# Fitting an antibody to a surface of Hsp90

A surface that mixes acidic side chains, nonpolar groups and exposed backbone poses a chemical problem: a binder must cover it while making up for the water it displaces from polar atoms. Here the surface belonged to the molecular chaperone Hsp90 from Lachnospiraceae, possibly a single domain of it, and the binder was an antibody Fv. All structures and binding outcomes below were computed, and none came from an assay.

Target sequence: MTREALKQEVERFLEAYSLCPEGKAAAQAYLEAFGTEHEQEKAKALIQEIKEDIIGIDDLIAFAESEAGKAFFGEEGAKNTAAAAKEAKAKGEDTCICPACQSGKILLANEREIIG

Starting design: VH: QVQLVESGGGVVRPGRSLRLSCAASGFTFSYYQMNWVRQAPGKGLEWVAYINPDGSDKYYRDSVKGRFTISRDDSKNTLYLQMNSLRTEDTAVYYCARASQYPSKSRGYNKLMDVWGLGTTVTVSS VL: DIVMTQSPLSLSVTPGEPASISCRSSQSLLLTKDTYPLDWYLQKPGHSPQLLIYLASRRYSGVPDRFSGSGSGTEYTLKISRVEAEDVGVYYCMQNLPITLTFGQGTKLEIK

Predicted complex (target, then binder):
């Protein structure tokens, strides 16, 4: 992806409702540093944060089917999440289906380009 | 400018009903779990109810089950609390609060009540 | 229901001195992978609550680093390294684990 396309992807990542505060801070810091001497440093920090957060599809399914997942999503919410995750897995998805993880997957796939 | 604004509070006699509203702006309302939290005069915070993002699950504190109904209308970006059979013990400031839900491999799944309204006052007295 | 017990319920502190507030849960708050969804809120006089600490130890955005949280299992602590006049208010811990959310009783912090 081009440098401008990667910036737009970070903007989508920042807007993901499922993004934790640390991920938002890292994305904001990268966008503020874009085009400055600090860009590479903030890109490295952003990639490291994504690696710490991103969830695999099997972990999502296991969580959604657990008692903790039922408490987190609600009983019907957990059932619906598990079903959607299993469907995505059957189509080849290996990453959590939430917007933050989907956008994070794209950024990780372009790690060398965003860090330089 | 993420904002929550409650309305519909007032003074009513026991046994009556009130409907609280919470208008949301500055964010995509349909993505978030929404909560009602109340605070009786001079007392601490007390969770009342929440509704998950798609409206499929609703949860209540025991003392309001069967009397209160939480609901949402995503087309109007509005959260509601229908309060029936009100009691003097329901006298409180009622806050609405947005909860963000997110995954993290290193931190697990969690949620935060990160945005609160200013509250609306309900007084139940004879 | 998970019961949250705070101590002390009231605290009077000289400006510039540290403060410490304890919160105990009636059962472990372990969620997954060594994480504990125990949050701390401050309610300043006349205001709605504001989030300070989440997951027992993480400062929310914009919270000064003189605030820190710690704990695991059933025991949690909020510390203020140097109390300032703006820190006056009531501090609540809240468990954010099961279906029903519960707050502690609150700890009123005053400046003496």
């Amino acid at each position: 992806m081009t440098r401008e396309a990667l910036k737009q992807e970070v903007e989508r990542f920042l807007e993901a409702y499922s993004l934790c505060p640390e991920g938002k801070a890292a994305a904001q810091a990268y966008l503020e540093a874009f085009g400055t001497e600090h860009e590479q440093e903030k890109a490295k920090a952003l990639i490291q944060e994504i690696k710490e957060d991103i969830i695999g599809i099997d972990d999502l399914i296991a969580f959604a089917e657990s008692e903790a997942g039922k408490a987190f999503f609600g009983e019907e919410g957990a059932k619906n999440t598990a079903a959607a995750a299993k469907e995505a897995k059957a189509k080849g998805e290996d990453t959590c289906i939430c917007p933050a993880c989907q956008s994070g997957k794209i950024l990780l796939a372009n790690e060398r380009e965003i860090i330089g | 400018q993420v904002q929550l604004v409650e309305s519909g509070g007032g003074v009513v006699r026991p046994g009556r009903s009130l409907r609280l509203s919470c208008a949301a702006s500055g964010f995509t309302f349909s993505y978030y779990q929404m909560n009602w939290v109340r605070q009786a005069p001079g007392k601490g915070l007390e969770w009342v109810a929440y509704i998950n993002p798609d409206g499929s699950d609703k949860y209540y504190r025991d003392s309001v089950k069967g009397r209160f109904t939480i609901s949402r209308d995503d087309s109007k970006n509005t959260l509601y609390l229908q309060m029936n059979s009100l009691r003097t013990e329901d006298t409180a400031v009622y806050y609405c609060a947005r909860a963000s839900q997110y995954p993290s491999k290193s931190r697990g799944y969690n949620k935060l009540m990160d945005v609160w309204g200013l509250g609306t006052t309900v007084t139940v007295s004879s | 229901d998970i019961v949250m017990t705070q101590s002390p319920l009231s605290l009077s502190v000289t400006p510039g001195e540290p403060a410490s507030i304890s919160c105990r849960s009636s059962q472990s708050l372990l969620l997954t992978k060594d994480t504990y969804p125990l949050d701390w809120y401050l309610q300043k006089p006349g205001h709605s609550p504001q989030l300070l600490i989440y997951l027992a130890s993480r400062r929310y955005s914009g919270v000064p680093d003189r605030f820190s949280g710690s704990g695991s299992g059933t025991e949690y602590t909020l510390k203020i390294s140097r109390v300032e006049a703006e820190d006056v208010g009531v501090y609540y811990c809240m468990q954010n684990l099961p279906i029903t959310l519960t707050f502690g009783q609150g700890t009123k912090l005053e400046i003496k």

Binder residues are labelled heavy or light, and numbering runs sequentially along each chain. Each mutant was compared with the working design, the best one up to that point.

## The heavy CDR3 loop and the acidic residues

The first mutant, heavy Ser106 to Trp, was classified by prediction as strongly affinity-reducing. The serine had rested against target Glu52 and hydrogen-bonded to its backbone. The tryptophan mutant could not be placed reliably, so crowding by the large ring remained only a possible explanation. The starting design was kept.

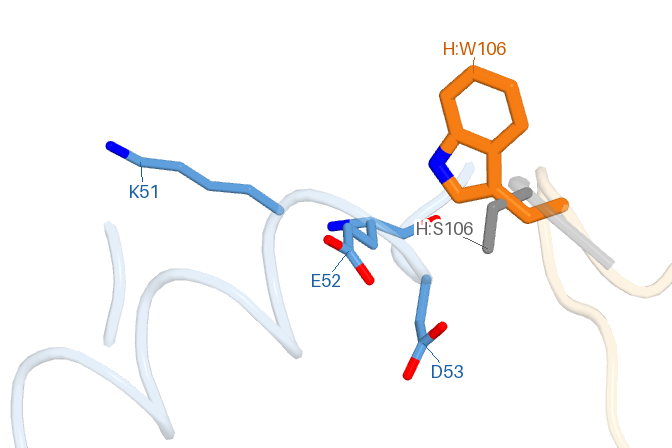
Heavy Ser106 to Trp, with the old side chain in gray, the new one in orange, and target Lys51, Glu52 and Asp53 in blue. Each close-up shows one of several predicted models, with close polar atoms joined by dashes; the discussion ignores those that don't recur across predictions.

When heavy Arg107 to Gly was engineered into the binder, the target was predicted to find it a looser partner. Arginine had formed salt bridges with target Glu22, Glu49 and Asp53, whereas glycine made no lasting contact. Hydrogen bonds from heavy Gln101, Ser104 and Ser106 also disappeared, suggesting that the edit both removed a useful charge and unsettled the loop. It was discarded.

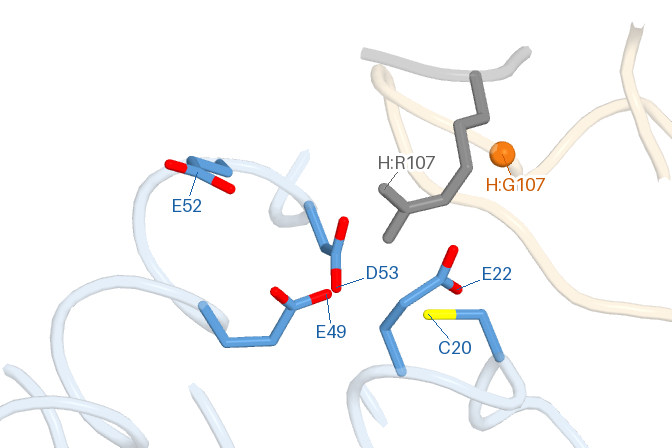
Heavy Arg107 to Gly, beside target Glu22, Glu49 and Asp53.

## The heavy CDR3 loop and the nonpolar patches

Binding was next assessed for heavy Tyr109 to Ile, and the mutant was predicted to bind less strongly than the working design. Tyrosine had nestled among target Ile55, Leu60, Phe63, Phe72 and Phe73, but isoleucine reached only Phe63 and Phe72. Hydrophobicity without the reach of a ring was apparently insufficient, and tyrosine stayed.

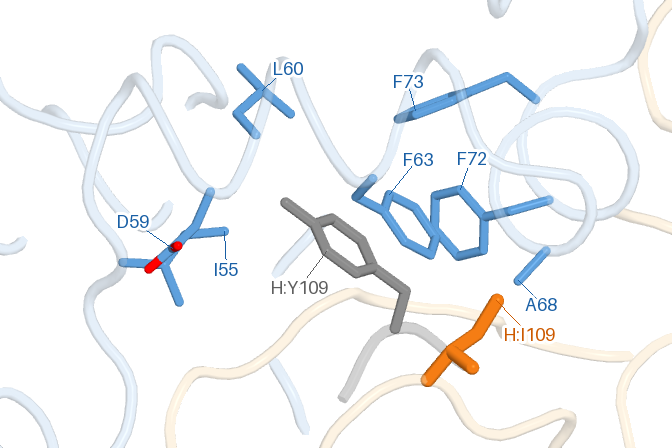
Heavy Tyr109 to Ile, among target Ile55, Leu60, Phe63, Phe72 and Phe73.

After heavy Asn110 to Phe, the modelled interface was plausibly far more stable. Asparagine had merely grazed target Phe72, while phenylalanine lay against target Cys20 and Pro21. Burying these nonpolar groups probably outweighed the loss of packing between heavy Pro103 and target Ile55. This mutant became the working design.

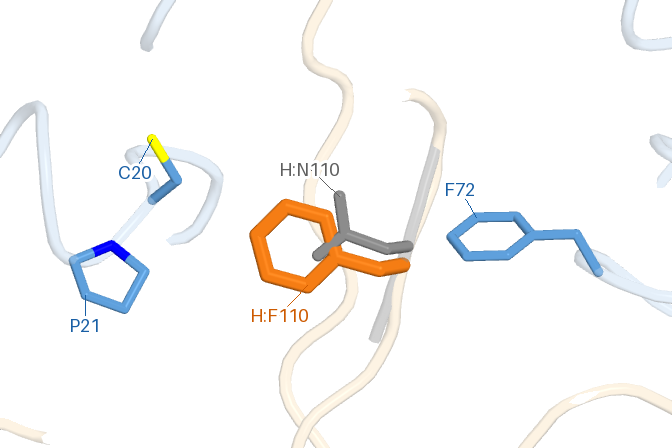
Heavy Asn110 to Phe, with target Cys20, Pro21 and Phe72.

A mutant combining heavy Gln101 to Tyr, Arg107 to Lys and Tyr109 to Lys was predicted to be strongly affinity-reducing. Heavy Tyr101 preserved the contacts with target Phe72, but heavy Lys107 lost the salt bridge to target Glu22. Heavy Lys109 paired with target Asp59 while giving up Ile55, Leu60 and Phe73, and heavy Phe110 left its patch. No single edit could be blamed, and none was carried forward.

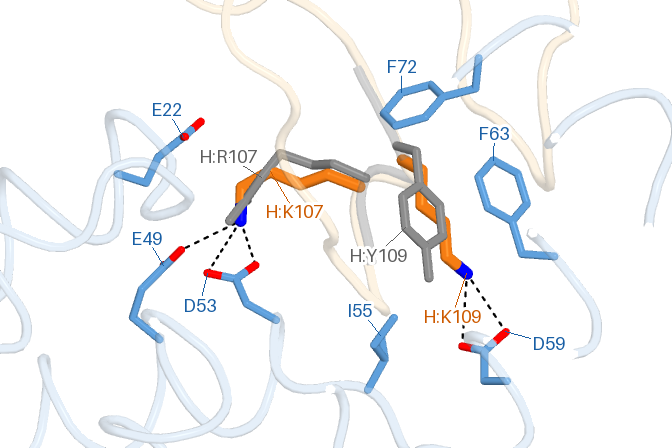
Heavy Tyr109 to Lys and Arg107 to Lys, with target Glu22, Glu49, Asp53, Asp59, Phe63 and Phe72.

With heavy Gln101 to Tyr alone, the target was expected to find the binder a much looser partner. Tyrosine still touched target Phe72 but here lacked glutamine's hydrogen bond to its backbone. In CDR2, heavy Asp57 and Tyr59 also lost contacts along target Gly74 to Gly77. Because the preceding mutant had retained the hydrogen bond, awkward accommodation of the ring seemed at least as likely a cause as the missing bond. Glutamine was retained.

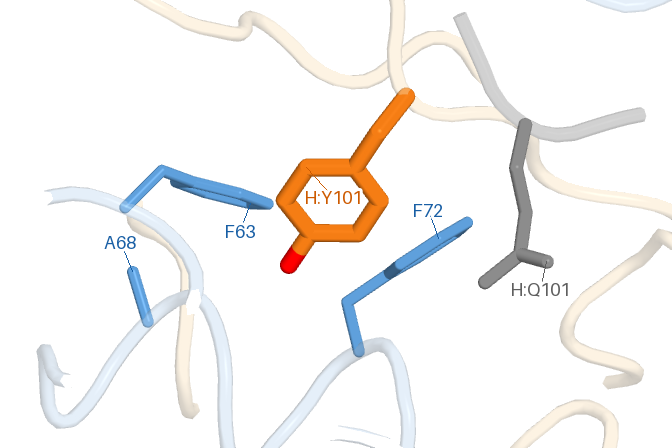
Heavy Gln101 to Tyr, near target Phe63, Ala68 and Phe72.

Assessed for binding, the heavy Tyr109 to Phe mutant was predicted to hold the target about as strongly as the working design, which stayed unchanged. Phenylalanine covered the same hydrophobic cluster, implying that the ring mattered much more than the hydroxyl.

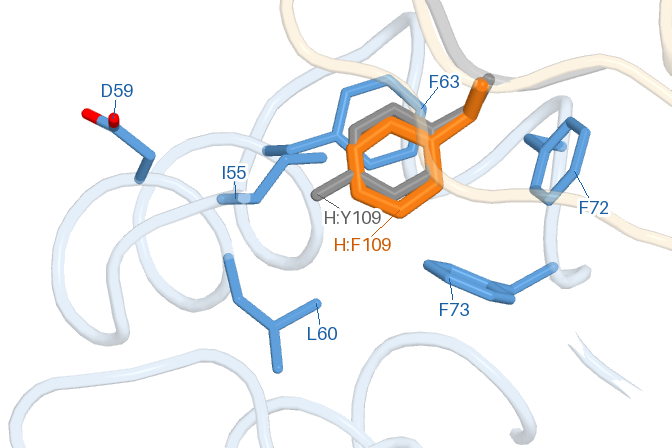
Heavy Tyr109 to Phe, among target Ile55, Leu60, Phe63, Phe72 and Phe73.

The computed interface after heavy Pro103 to Asn was plausibly as stable as before. Proline had only brushed target Ser18, Asp53, Ile55 and Cys98. Asparagine settled against target Ile55, while heavy Leu112 lost contact with target Pro21. These small shifts may have cancelled, and the edit was not adopted.

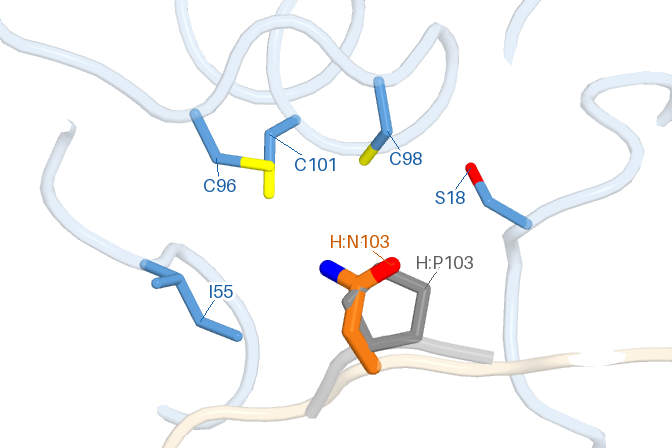
Heavy Pro103 to Asn, near target Ser18, Ile55 and Cys98.

The mutant carrying heavy Gln101 to His, Tyr109 to Phe and Phe110 to Tyr was classified computationally as affinity-reducing. Histidine lost the hydrogen bond to the backbone of target Phe72, and heavy Tyr110 exchanged packing against target Cys20 and Pro21 for a hydrogen bond to Glu22. Since heavy Phe109 had been neutral alone and kept its contacts, suspicion fell on the other two edits, whose effects could not be separated. The combination was dropped.

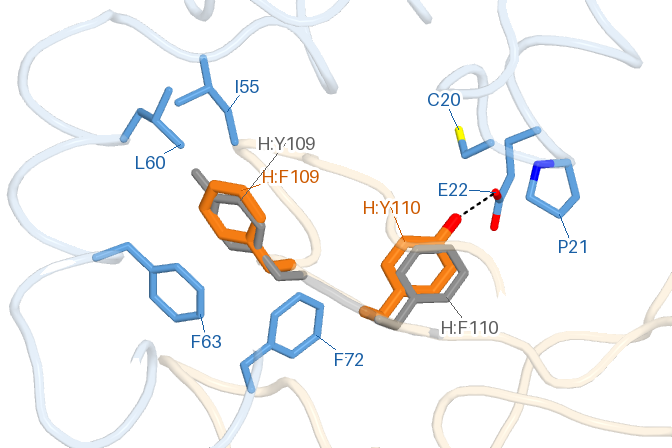
Heavy Tyr109 to Phe and Phe110 to Tyr, with target Cys20, Pro21, Glu22, Phe63 and Phe72.

## The CDR1 loops and the base of heavy CDR3

When heavy Tyr31 to Asp, heavy Ala99 to Leu and light Pro37 to Gln were introduced together, the target was predicted to gain a tighter partner. Heavy position 31, in CDR1, touched target Tyr17 before and after. Neither heavy 99 in CDR3 nor light 37 in CDR1 made persistent target contact with either side chain.

Elsewhere, heavy Tyr32, Gln101 and Pro103 gained packing against target Tyr17, Phe73 and Ile55, respectively, while light Ile99 left target Ala71. An indirect adjustment of loop shape was therefore possible. All three edits entered the working design.

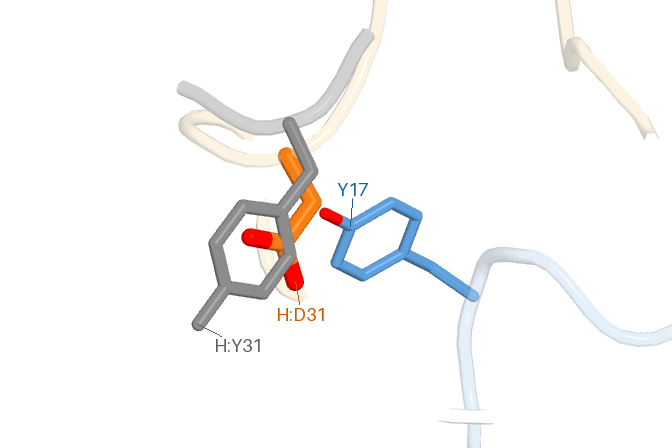
Heavy Tyr31 to Asp, beside target Tyr17.

After the reversal, heavy Asp31 to Tyr, the modelled interface was plausibly just as stable. Either residue leaned on target Tyr17. The preceding gain thus probably arose from heavy Leu99, light Gln37 or both, although direct contacts did not explain it. Aspartate remained in the working design.

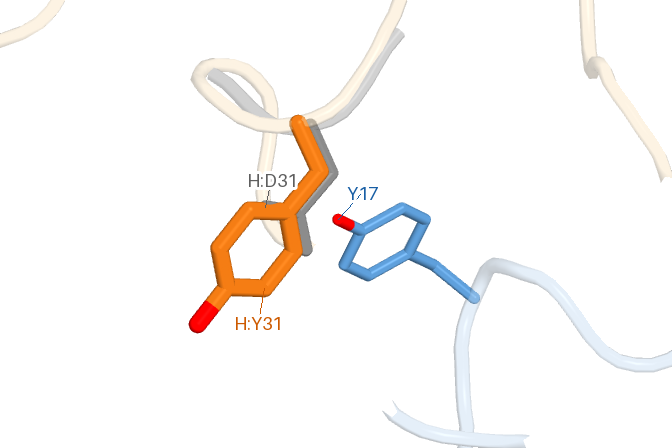
Heavy Asp31 to Tyr, beside target Tyr17.

## The middle of heavy CDR3

The mutant with heavy Ser104 to Asn, Arg107 to Phe and Tyr109 to Pro was predicted to be affinity-reducing. Asparagine lost serine's hydrogen bond to target Asp53 and only skimmed the surface. Phenylalanine replaced none of arginine's interactions, and proline reached only target Phe63 and Phe72. Any of these losses could have contributed, and the edits were set aside.

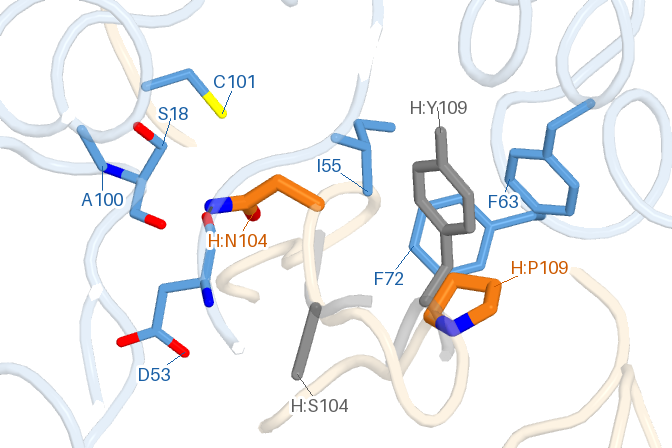
Heavy Tyr109 to Pro and Ser104 to Asn, with target Asp53, Ile55, Phe63 and Phe72.

With heavy Tyr109 to Phe built into the updated working design, the target was expected to find an essentially unchanged partner. The ring kept its contacts with target Ile55, Leu60, Phe63 and Phe72 and added Phe73. The hydroxyl again appeared dispensable, though tyrosine was kept.

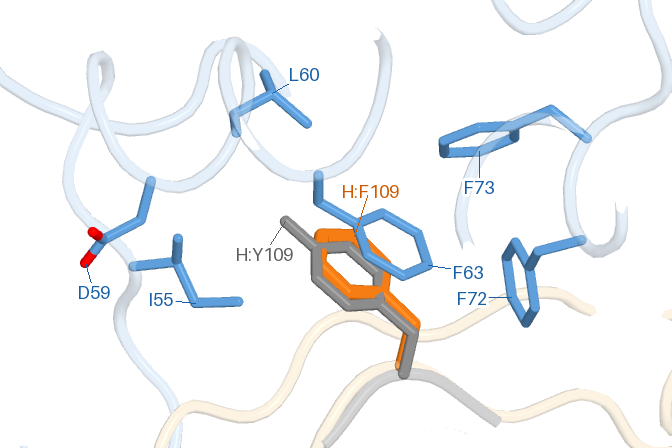
Heavy Tyr109 to Phe, with target Ile55, Leu60, Phe63, Phe72 and Phe73.

For heavy Ser104 to Leu, computed binding was far weaker than for the working design. Leucine pressed against target Cys20 and Asp53 but could not reproduce serine's hydrogen bond to Asp53. Heavy Lys105 also lost its backbone hydrogen bond with target Glu52. A larger, nonpolar group probably deprived the carboxylate of a partner and displaced the loop. Serine stayed.

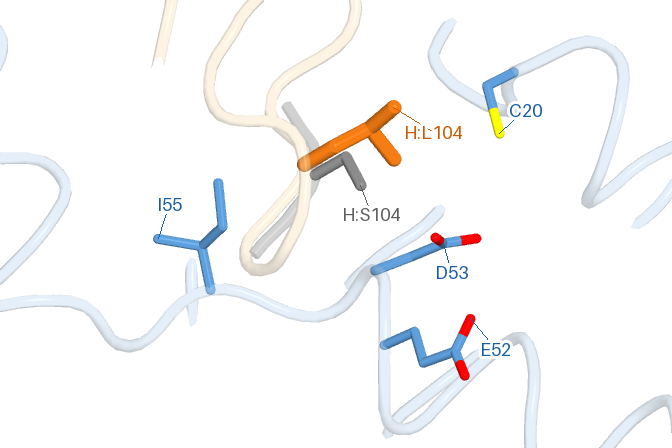
Heavy Ser104 to Leu, near target Cys20, Glu52, Asp53 and Ile55.

Following heavy Ser106 to Thr, the predicted interface was plausibly as stable as before. Threonine preserved serine's packing and hydrogen bonds with target Glu52. Taken with the tryptophan mutant, this suggested room for an added methyl group but not a bulky ring. The working design was left unchanged.

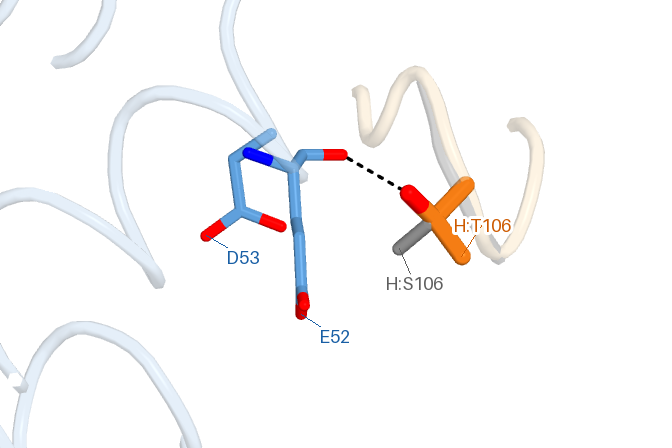
Heavy Ser106 to Thr, beside target Glu52 and Asp53.

## The whole interface

The best design overall carried heavy Tyr31 to Asp, Ala99 to Leu and Asn110 to Phe, together with light Pro37 to Gln. It was predicted to bind far better than the start, and its interface was modelled with confidence.

Final design: VH: QVQLVESGGGVVRPGRSLRLSCAASGFTFSDYQMNWVRQAPGKGLEWVAYINPDGSDKYYRDSVKGRFTISRDDSKNTLYLQMNSLRTEDTAVYYCARLSQYPSKSRGYFKLMDVWGLGTTVTVSS VL: DIVMTQSPLSLSVTPGEPASISCRSSQSLLLTKDTYQLDWYLQKPGHSPQLLIYLASRRYSGVPDRFSGSGSGTEYTLKISRVEAEDVGVYYCMQNLPITLTFGQGTKLEIK

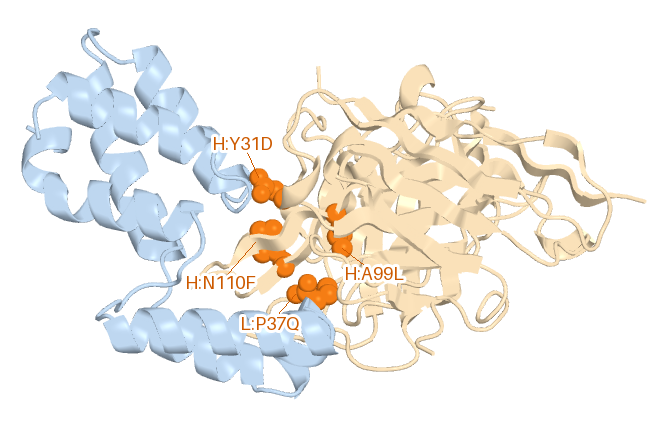
The final complex, with the target in pale blue, the binder in pale orange and side chains that differ from the start as orange spheres.

The predictions favored an interface carried by heavy CDR3. On the nonpolar patches, they favored Tyr or Phe at heavy 109 for the cluster around target Phe63 and Phe72, and Phe at heavy 110 over target Cys20 and Pro21. Among the target's acidic residues, they favored Arg at heavy 107, Ser at heavy 104, and Ser or Thr at heavy 106. Gln was preferred at heavy 101, and heavy Leu99 with light Gln37 appeared worth keeping, while heavy 31 and 103 tolerated the alternatives tried. Heavy Asp57 and light Tyr54 and Arg58 supplied further polar contacts but were never varied.

The predictions argued against bulky replacements at heavy 101, 104 and 106, removal of the positive charge at heavy 107, and loss of the aromatic ring at heavy 109.